A binder has to solve a chemical problem at this site: nonpolar side chains lie among charged and polar ones, so covering the surface also means dealing with groups that are comfortable in water. The target is a DUF5615 domain-containing protein from Nitrosopumilales, possibly a single domain of it, and the binder is a 72-residue minibinder.

Target: MSDIEFLIDENILGLDRFLDGYEIKYRKIGDPDCPKRGSKDPEVAKFAQKNKLVVLTNDDKLTKQCDLLDVEYLFMDLRDFAKKVNEYSKSH

Starting binder: SLEEKLMRLREKYRDILEKYGLFYFLIDFADIPGMVERLRRVFSPEDFEVIREAYLEIRAVVREMRREEANQ

Folding the sequences together gives this model.
Amino acid sequence: MSDIEFLIDENILGLDRFLDGYEIKYRKIGDPDCPKRGSKDPEVAKFAQKNKLVVLTNDDKLTKQCDLLDVEYLFMDLRDFAKKVNEYSKSH
Amino acid sequence: SLEEKLMRLREKYRDILEKYGLFYFLIDFADIPGMVERLRRVFSPEDFEVIREAYLEIRAVVREMRREEANQ
């Protein structure tokens, strides 16, 4: 049995408190044993590869680097949220 | 200098490297086995051809830089 552990990318760090409501194992950029805030994408992807972490990110460029390193990820697609903003703007 | 060569390569391939944020990635992972095959898998055929050229040139400079550092 494998326990899946996630790595929260710097741009979506606020996700942590919503994950705390579940039994989800995660680390985040800026934690003591993780890359510091401001770390470049290759360092983040390399760290996730070494520690077998699933990356949580909204950064398209990081997902390409993860693909290149065979690192799994879940991508938060901001285009979906942008559609909601556009719909709101047109309604008001 | 070798750093200057790297910066010239960054400018030569700027469009493709900035499009995907690849400059530092290709430097950090210059010697990963099978990188050309990985690049082919991940990118469109058109982008792959340019990225492959950039990768091979960057790798050559990085290898030379690492050889010079090993002489210290």
């Amino acid at each position: 049995m494998s326990d899946i552990e996630f790595l929260i990318d710097e741009n979506i760090l606020g996700l942590d408190r919503f994950l705390d409501g579940y039994e989800i194992k995660y680390r985040k950029i800026g934690d003591p044993d993780c890359p510091k805030r401001g770390s470049k994408d290759p360092e983040v992807a390399k760290f996730a590869q070494k520690n077998k972490l699933v990356v949580l990110t909204n950064d398209d460029k990081l997902t390409k680097q993860c693909d290149l390193l065979d690192v799994e990820y879940l991508f938060m697609d901001l285009r979906d949220f942008a559609k909601k903003v556009n719909e709101y703007s047109k309604s008001h | 200098s070798l750093e200057e060569k790297l910066m010239r390569l960054r400018e030569k391939y700027r469009d493709i490297l900035e499009k995907y944020g690849l400059f530092y990635f290709l430097i950090d992972f210059a010697d990963i086995p099978g990188m050309v095959e990985r690049l082919r898998r991940v990118f469109s055929p058109e982008d792959f051809e340019v990225i492959r050229e950039a990768y091979l040139e960057i790798r050559a400079v990085v290898r030379e830089m690492r050889r010079e550092e090993a002489n210290q």

All structures and binding effects here are computed, and only experiments could confirm them. Each round makes replacements in the template, the best binder so far, and compares the result with it.

## Round 1

Q: What does Y24D, in the binder's second helix, do?

A: The predicted effect is positive. Tyrosine only rests against target K40, whereas aspartate keeps that contact and adds a salt bridge. Pairing opposite charges probably accounts for the gain. Y24D enters the template.

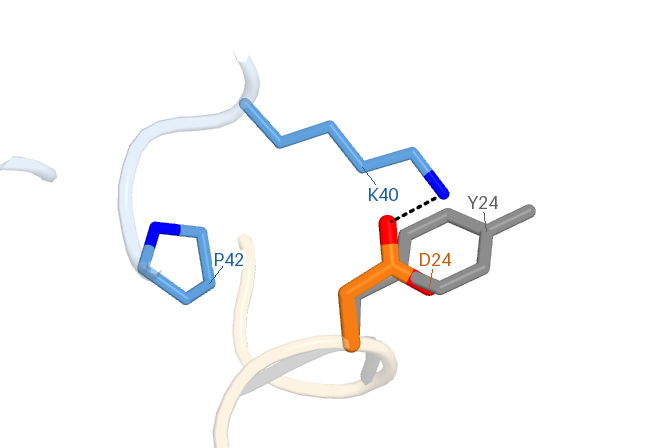
Y24D with target K40 and P42, showing the old side chain in gray, the new in orange and target residues in blue. In every panel, a dashed line is a polar contact in that particular model; only those that persist from model to model count as bonds in the text.

## Round 2

Q: How does R38K, in the third helix, fare?

A: It ranks worse. Lysine keeps the salt bridge to target D70 and touches target L68, but loses arginine's hydrogen bond to the L68 backbone. Arginine's branched tip seems better able to serve both partners, so R38 stays.

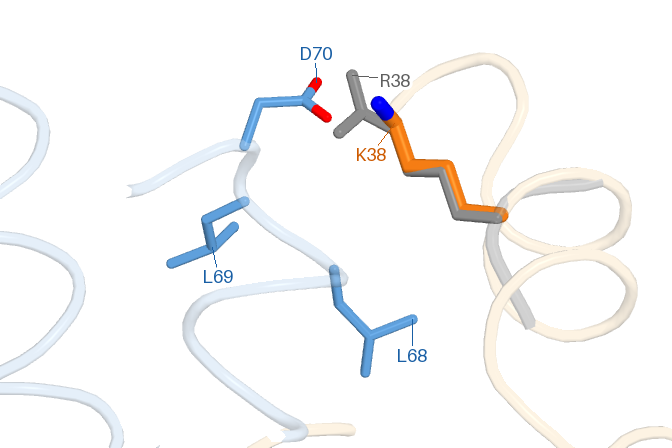
R38K with target L68, L69 and D70.

## Round 3

Q: What follows from E18D, in the first helix?

A: The ranking is about the same. Both residues hydrogen-bond to target K61 through their backbone, which may be why side-chain length matters little. The template keeps E18.

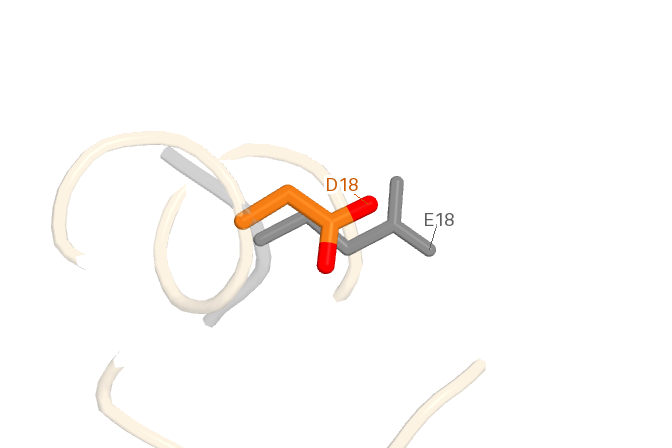
E18D, with no target residue close enough to draw.

## Round 4

Q: What is the effect of F25M, in the second helix?

A: The variant is a far poorer predicted binder. F25 lies against target P42, Q65, L68 and L69; with methionine, the model cannot place the binder reliably. A flexible chain may be a poor substitute for a flat, rigid ring. F25 stays.

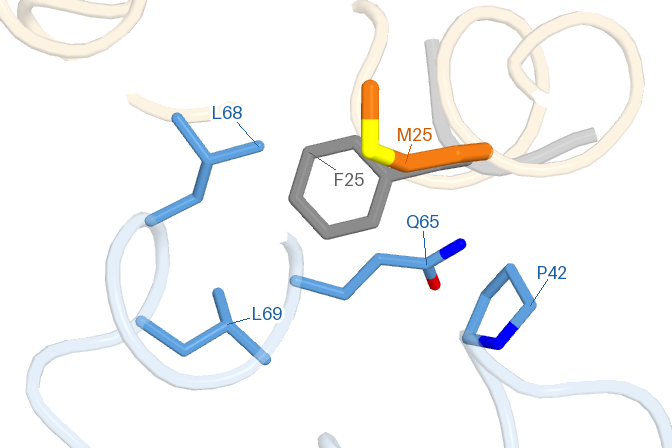
F25M with target P42, Q65, L68 and L69.

## Round 5

Q: How does F25L compare with the template?

A: It ranks far worse and is discarded. No dependable binding arrangement emerges, so there are no new contacts to interpret. Leucine is nonpolar too, which suggests that this patch requires a particular shape as well.

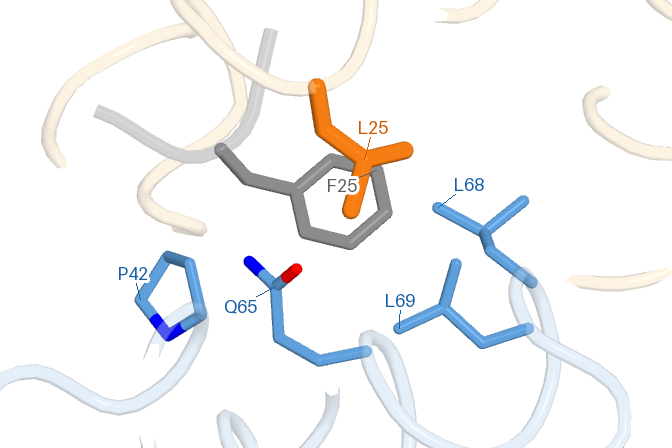
F25L with target P42, Q65, L68 and L69.

## Round 6

Q: What happens with E18Q/D28F/V42T, one replacement in each helix?

A: The predicted effect is negative. Q18 keeps the backbone hydrogen bond to target K61. F28 leans on target P42 and K46, where aspartate only grazed P42. T42 retains valine's contact with target L68 but loses those with K64 and D67. The more polar threonine may be costly, but no single replacement can be blamed, and none is kept.

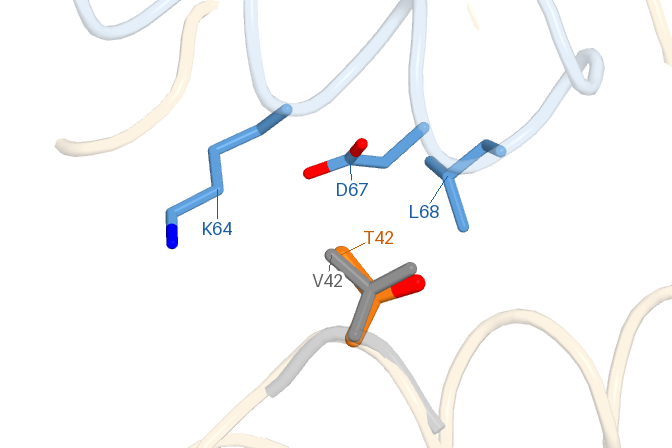
V42T with target K64, D67 and L68.

## Round 7

Q: What does adding a hydroxyl through F25Y do?

A: By the model, the variant is far less likely to bind, and its position on the target is uncertain. The hydroxyl might crowd the largely nonpolar patch that F25 covers, or be buried without a partner. The template is unchanged.

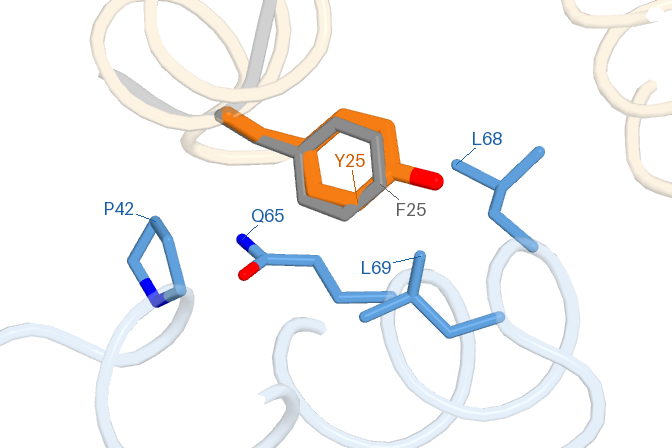
F25Y, laid onto the earlier design's pose, with target P42, Q65, L68 and L69.

## Round 8

Q: How does D28M, in the second helix, fare?

A: It is a better predicted binder. Aspartate hardly reaches target P42, while methionine settles against it. A long nonpolar chain plausibly suits the proline ring better than a short charged one. D28M joins Y24D in the template.

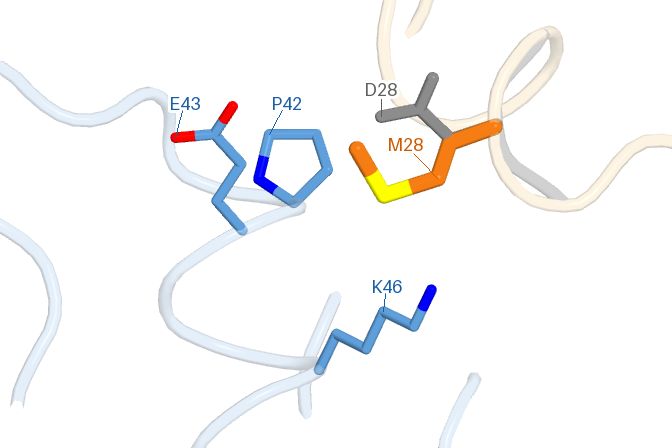
D28M with target P42, E43 and K46.

## Round 9

Q: What does E18D do now that the template carries M28?

A: Again the predicted effect is neutral. The binder's backbone hydrogen bond to target K61 persists with either side chain, and E18 is retained.

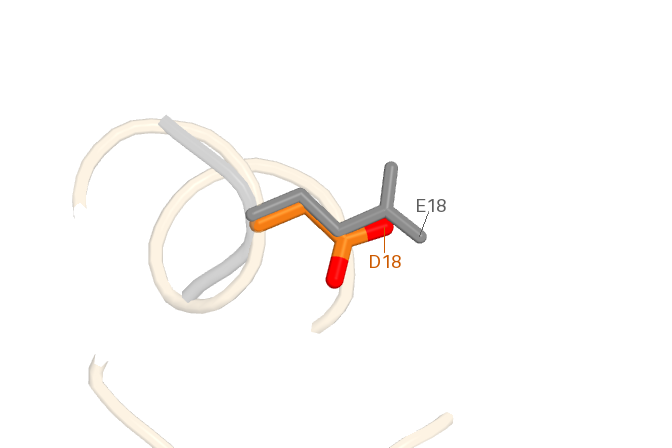
E18D, with no target residue near enough to be shown.

## Round 10

Q: What comes of enlarging the ring with F25W?

A: The variant ranks far worse and is dropped. Tryptophan still touches target P42, Q65, L68 and L69. Binder Y20 even gains a backbone hydrogen bond to Q65, and binder V42 touches target K64. These contacts do not explain the drop, though the larger ring may fit awkwardly.

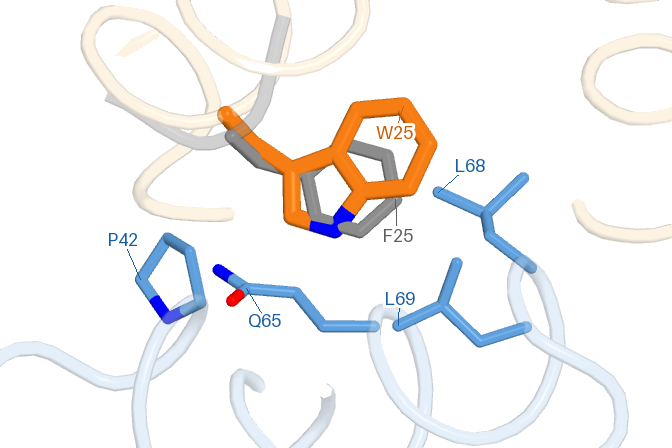
F25W with target P42, Q65, L68 and L69.

## Round 11

Q: How does G21A, in the loop after the first helix, fare?

A: It ranks about level with the template. Alanine preserves the backbone hydrogen bond to target Q65 and adds contact with target K61, while binder V42 meets target K64. The methyl group appears tolerated but brings no clear benefit, so G21 stays.

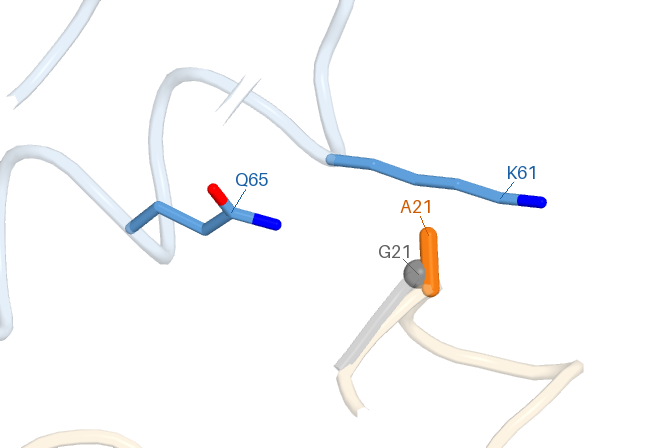
G21A with target K61 and Q65.

## Round 12

Q: What is the result of K19N/Y20K in the first helix together with R41I in the third?

A: This is a poorer predicted binder. Position 19 only brushes target K61 before and after. K20 gives up tyrosine's contact with target K64 and brings a positive charge near K61. I41 loses arginine's salt bridge to target D70. Either loss could outweigh the contact binder V42 gains with K64, but their shares cannot be separated. The set is discarded.

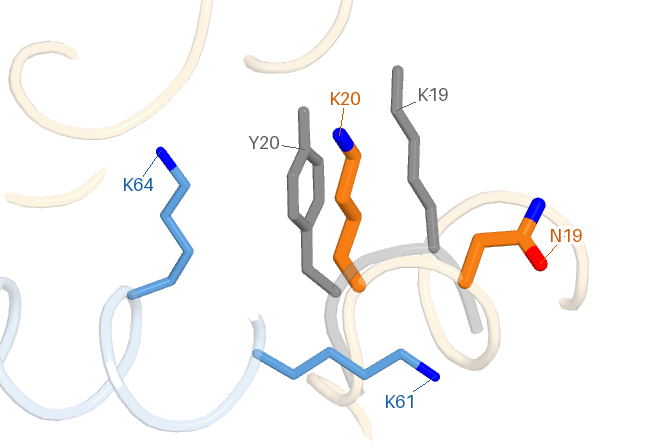
Y20K and K19N with target K61 and K64.

## Round 13

Q: What does F25L do in the template containing M28?

A: The predicted effect is again strongly negative, with no trustworthy placement of the binder. Nearby M28 apparently cannot make up for the missing ring, and F25 stays.

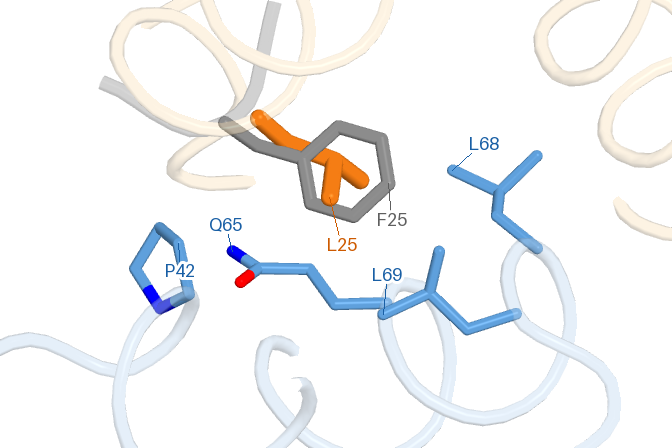
F25L, laid onto the earlier design's pose, with target P42, Q65, L68 and L69.

## Round 14

Q: How does F43M, in a loop position next to V42, fare?

A: It ranks worse. Phenylalanine rests on target K64 and L68, while methionine holds no lasting contact, although binder V42 picks up K64. The broad ring probably covers the leucine and the lysine's hydrocarbon stem more effectively. F43 remains.

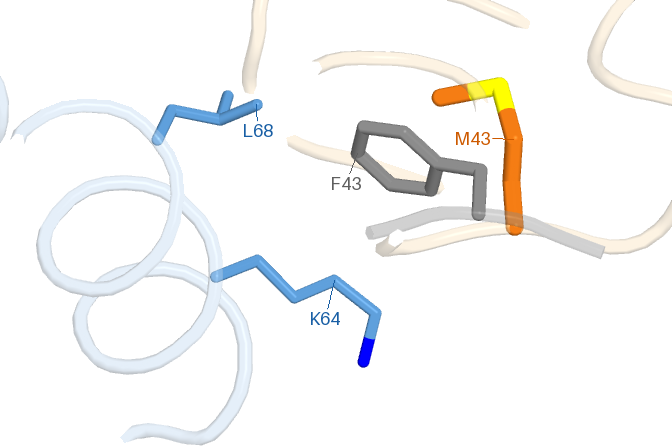
F43M with target K64 and L68.

## Round 15

Q: What happens when F25Y is made alongside M28?

A: It ranks far worse here too and is not kept. The model again finds no convincing arrangement, consistent with a close fit between phenylalanine and its patch on the target.

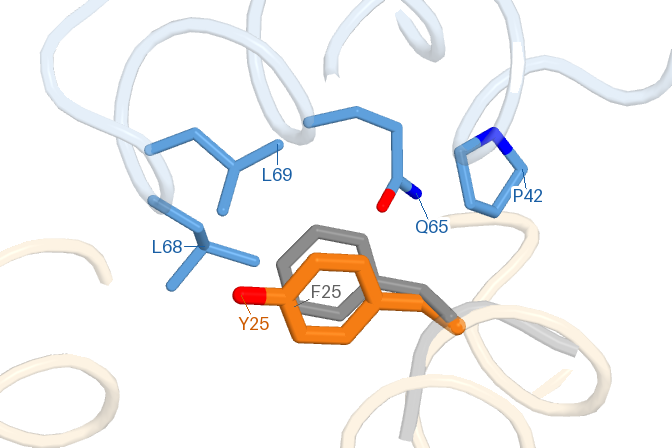
F25Y with target P42, Q65, L68 and L69.

## Round 16

Q: What does Y20W/I32V/L39I do, spanning the first helix, a loop and the third helix?

A: The variant is more likely to bind, by the model. W20 keeps tyrosine's contact with target K64 and adds a backbone hydrogen bond to target Q65; binder V42 also reaches K64. V32 loses a marginal contact with target L69, and I39 only skims target L68, which leucine lay against. Tryptophan is a plausible source of the gain, but its effect is not isolated. All three enter the template.

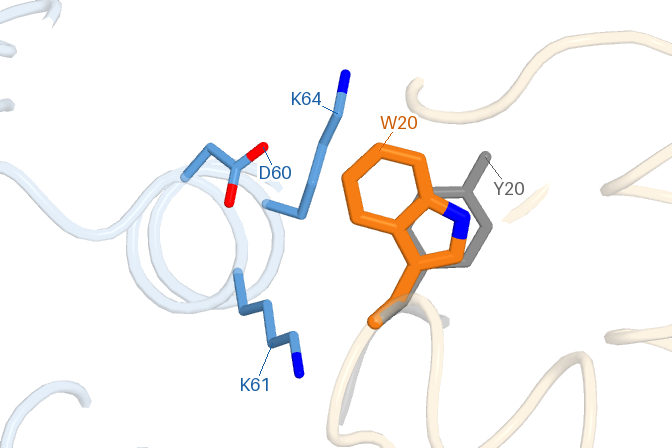
Y20W with target D60, K61 and K64.

## Round 17

Q: What is the effect of F43V?

A: The predicted effect is negative. Valine loses phenylalanine's contacts with target K64 and L68, and binder W20 loses its backbone hydrogen bond to target Q65. As with methionine, the missing ring seems to leave this surface less well covered. F43 stays.

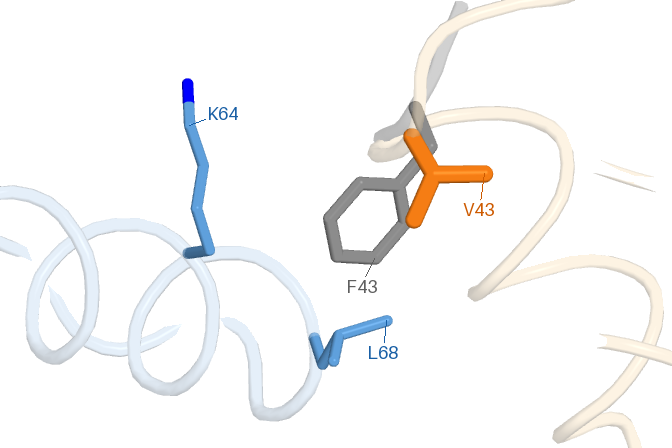
F43V with target K64 and L68.

## What this target wants

The best design is the template from round 16, carrying Y20W/Y24D/D28M/I32V/L39I. It ranks far better than the start, and its interface is predicted with confidence.

Final binder: SLEEKLMRLREKYRDILEKWGLFDFLIMFADVPGMVERIRRVFSPEDFEVIREAYLEIRAVVREMRREEANQ

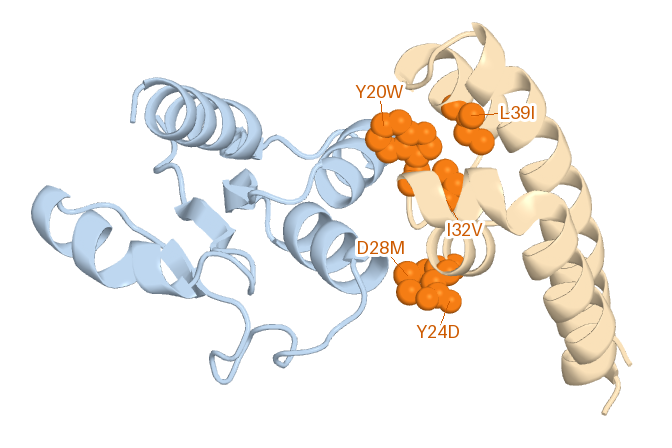
The final complex, with the target in pale blue, the binder in pale orange and side chains that differ from the start as orange spheres.

The predictions favor a nonpolar center built on binder F25, covering target P42, Q65, L68 and L69. Around it, they favor binder M28 against target P42 and binder F43 against target K64 and L68. The best design also has F29 on target P42, K46 and L69, and W20 and V42 on target K64, though none of these is tested alone.

At the rim, the model prefers matched charges: binder D24 for target K40, and binder R38 for target D70 and the L68 backbone. Binder R41 also pairs with D70. Binder positions 18 and 21 hydrogen-bond through their backbone and tolerate aspartate and alanine, respectively.

Above all, the predictions argue against methionine, leucine, tyrosine or tryptophan at binder position 25. They also disfavor methionine or valine at 43 and lysine at 38, so keeping a side chain's charge or nonpolar character does not by itself preserve the modelled fit.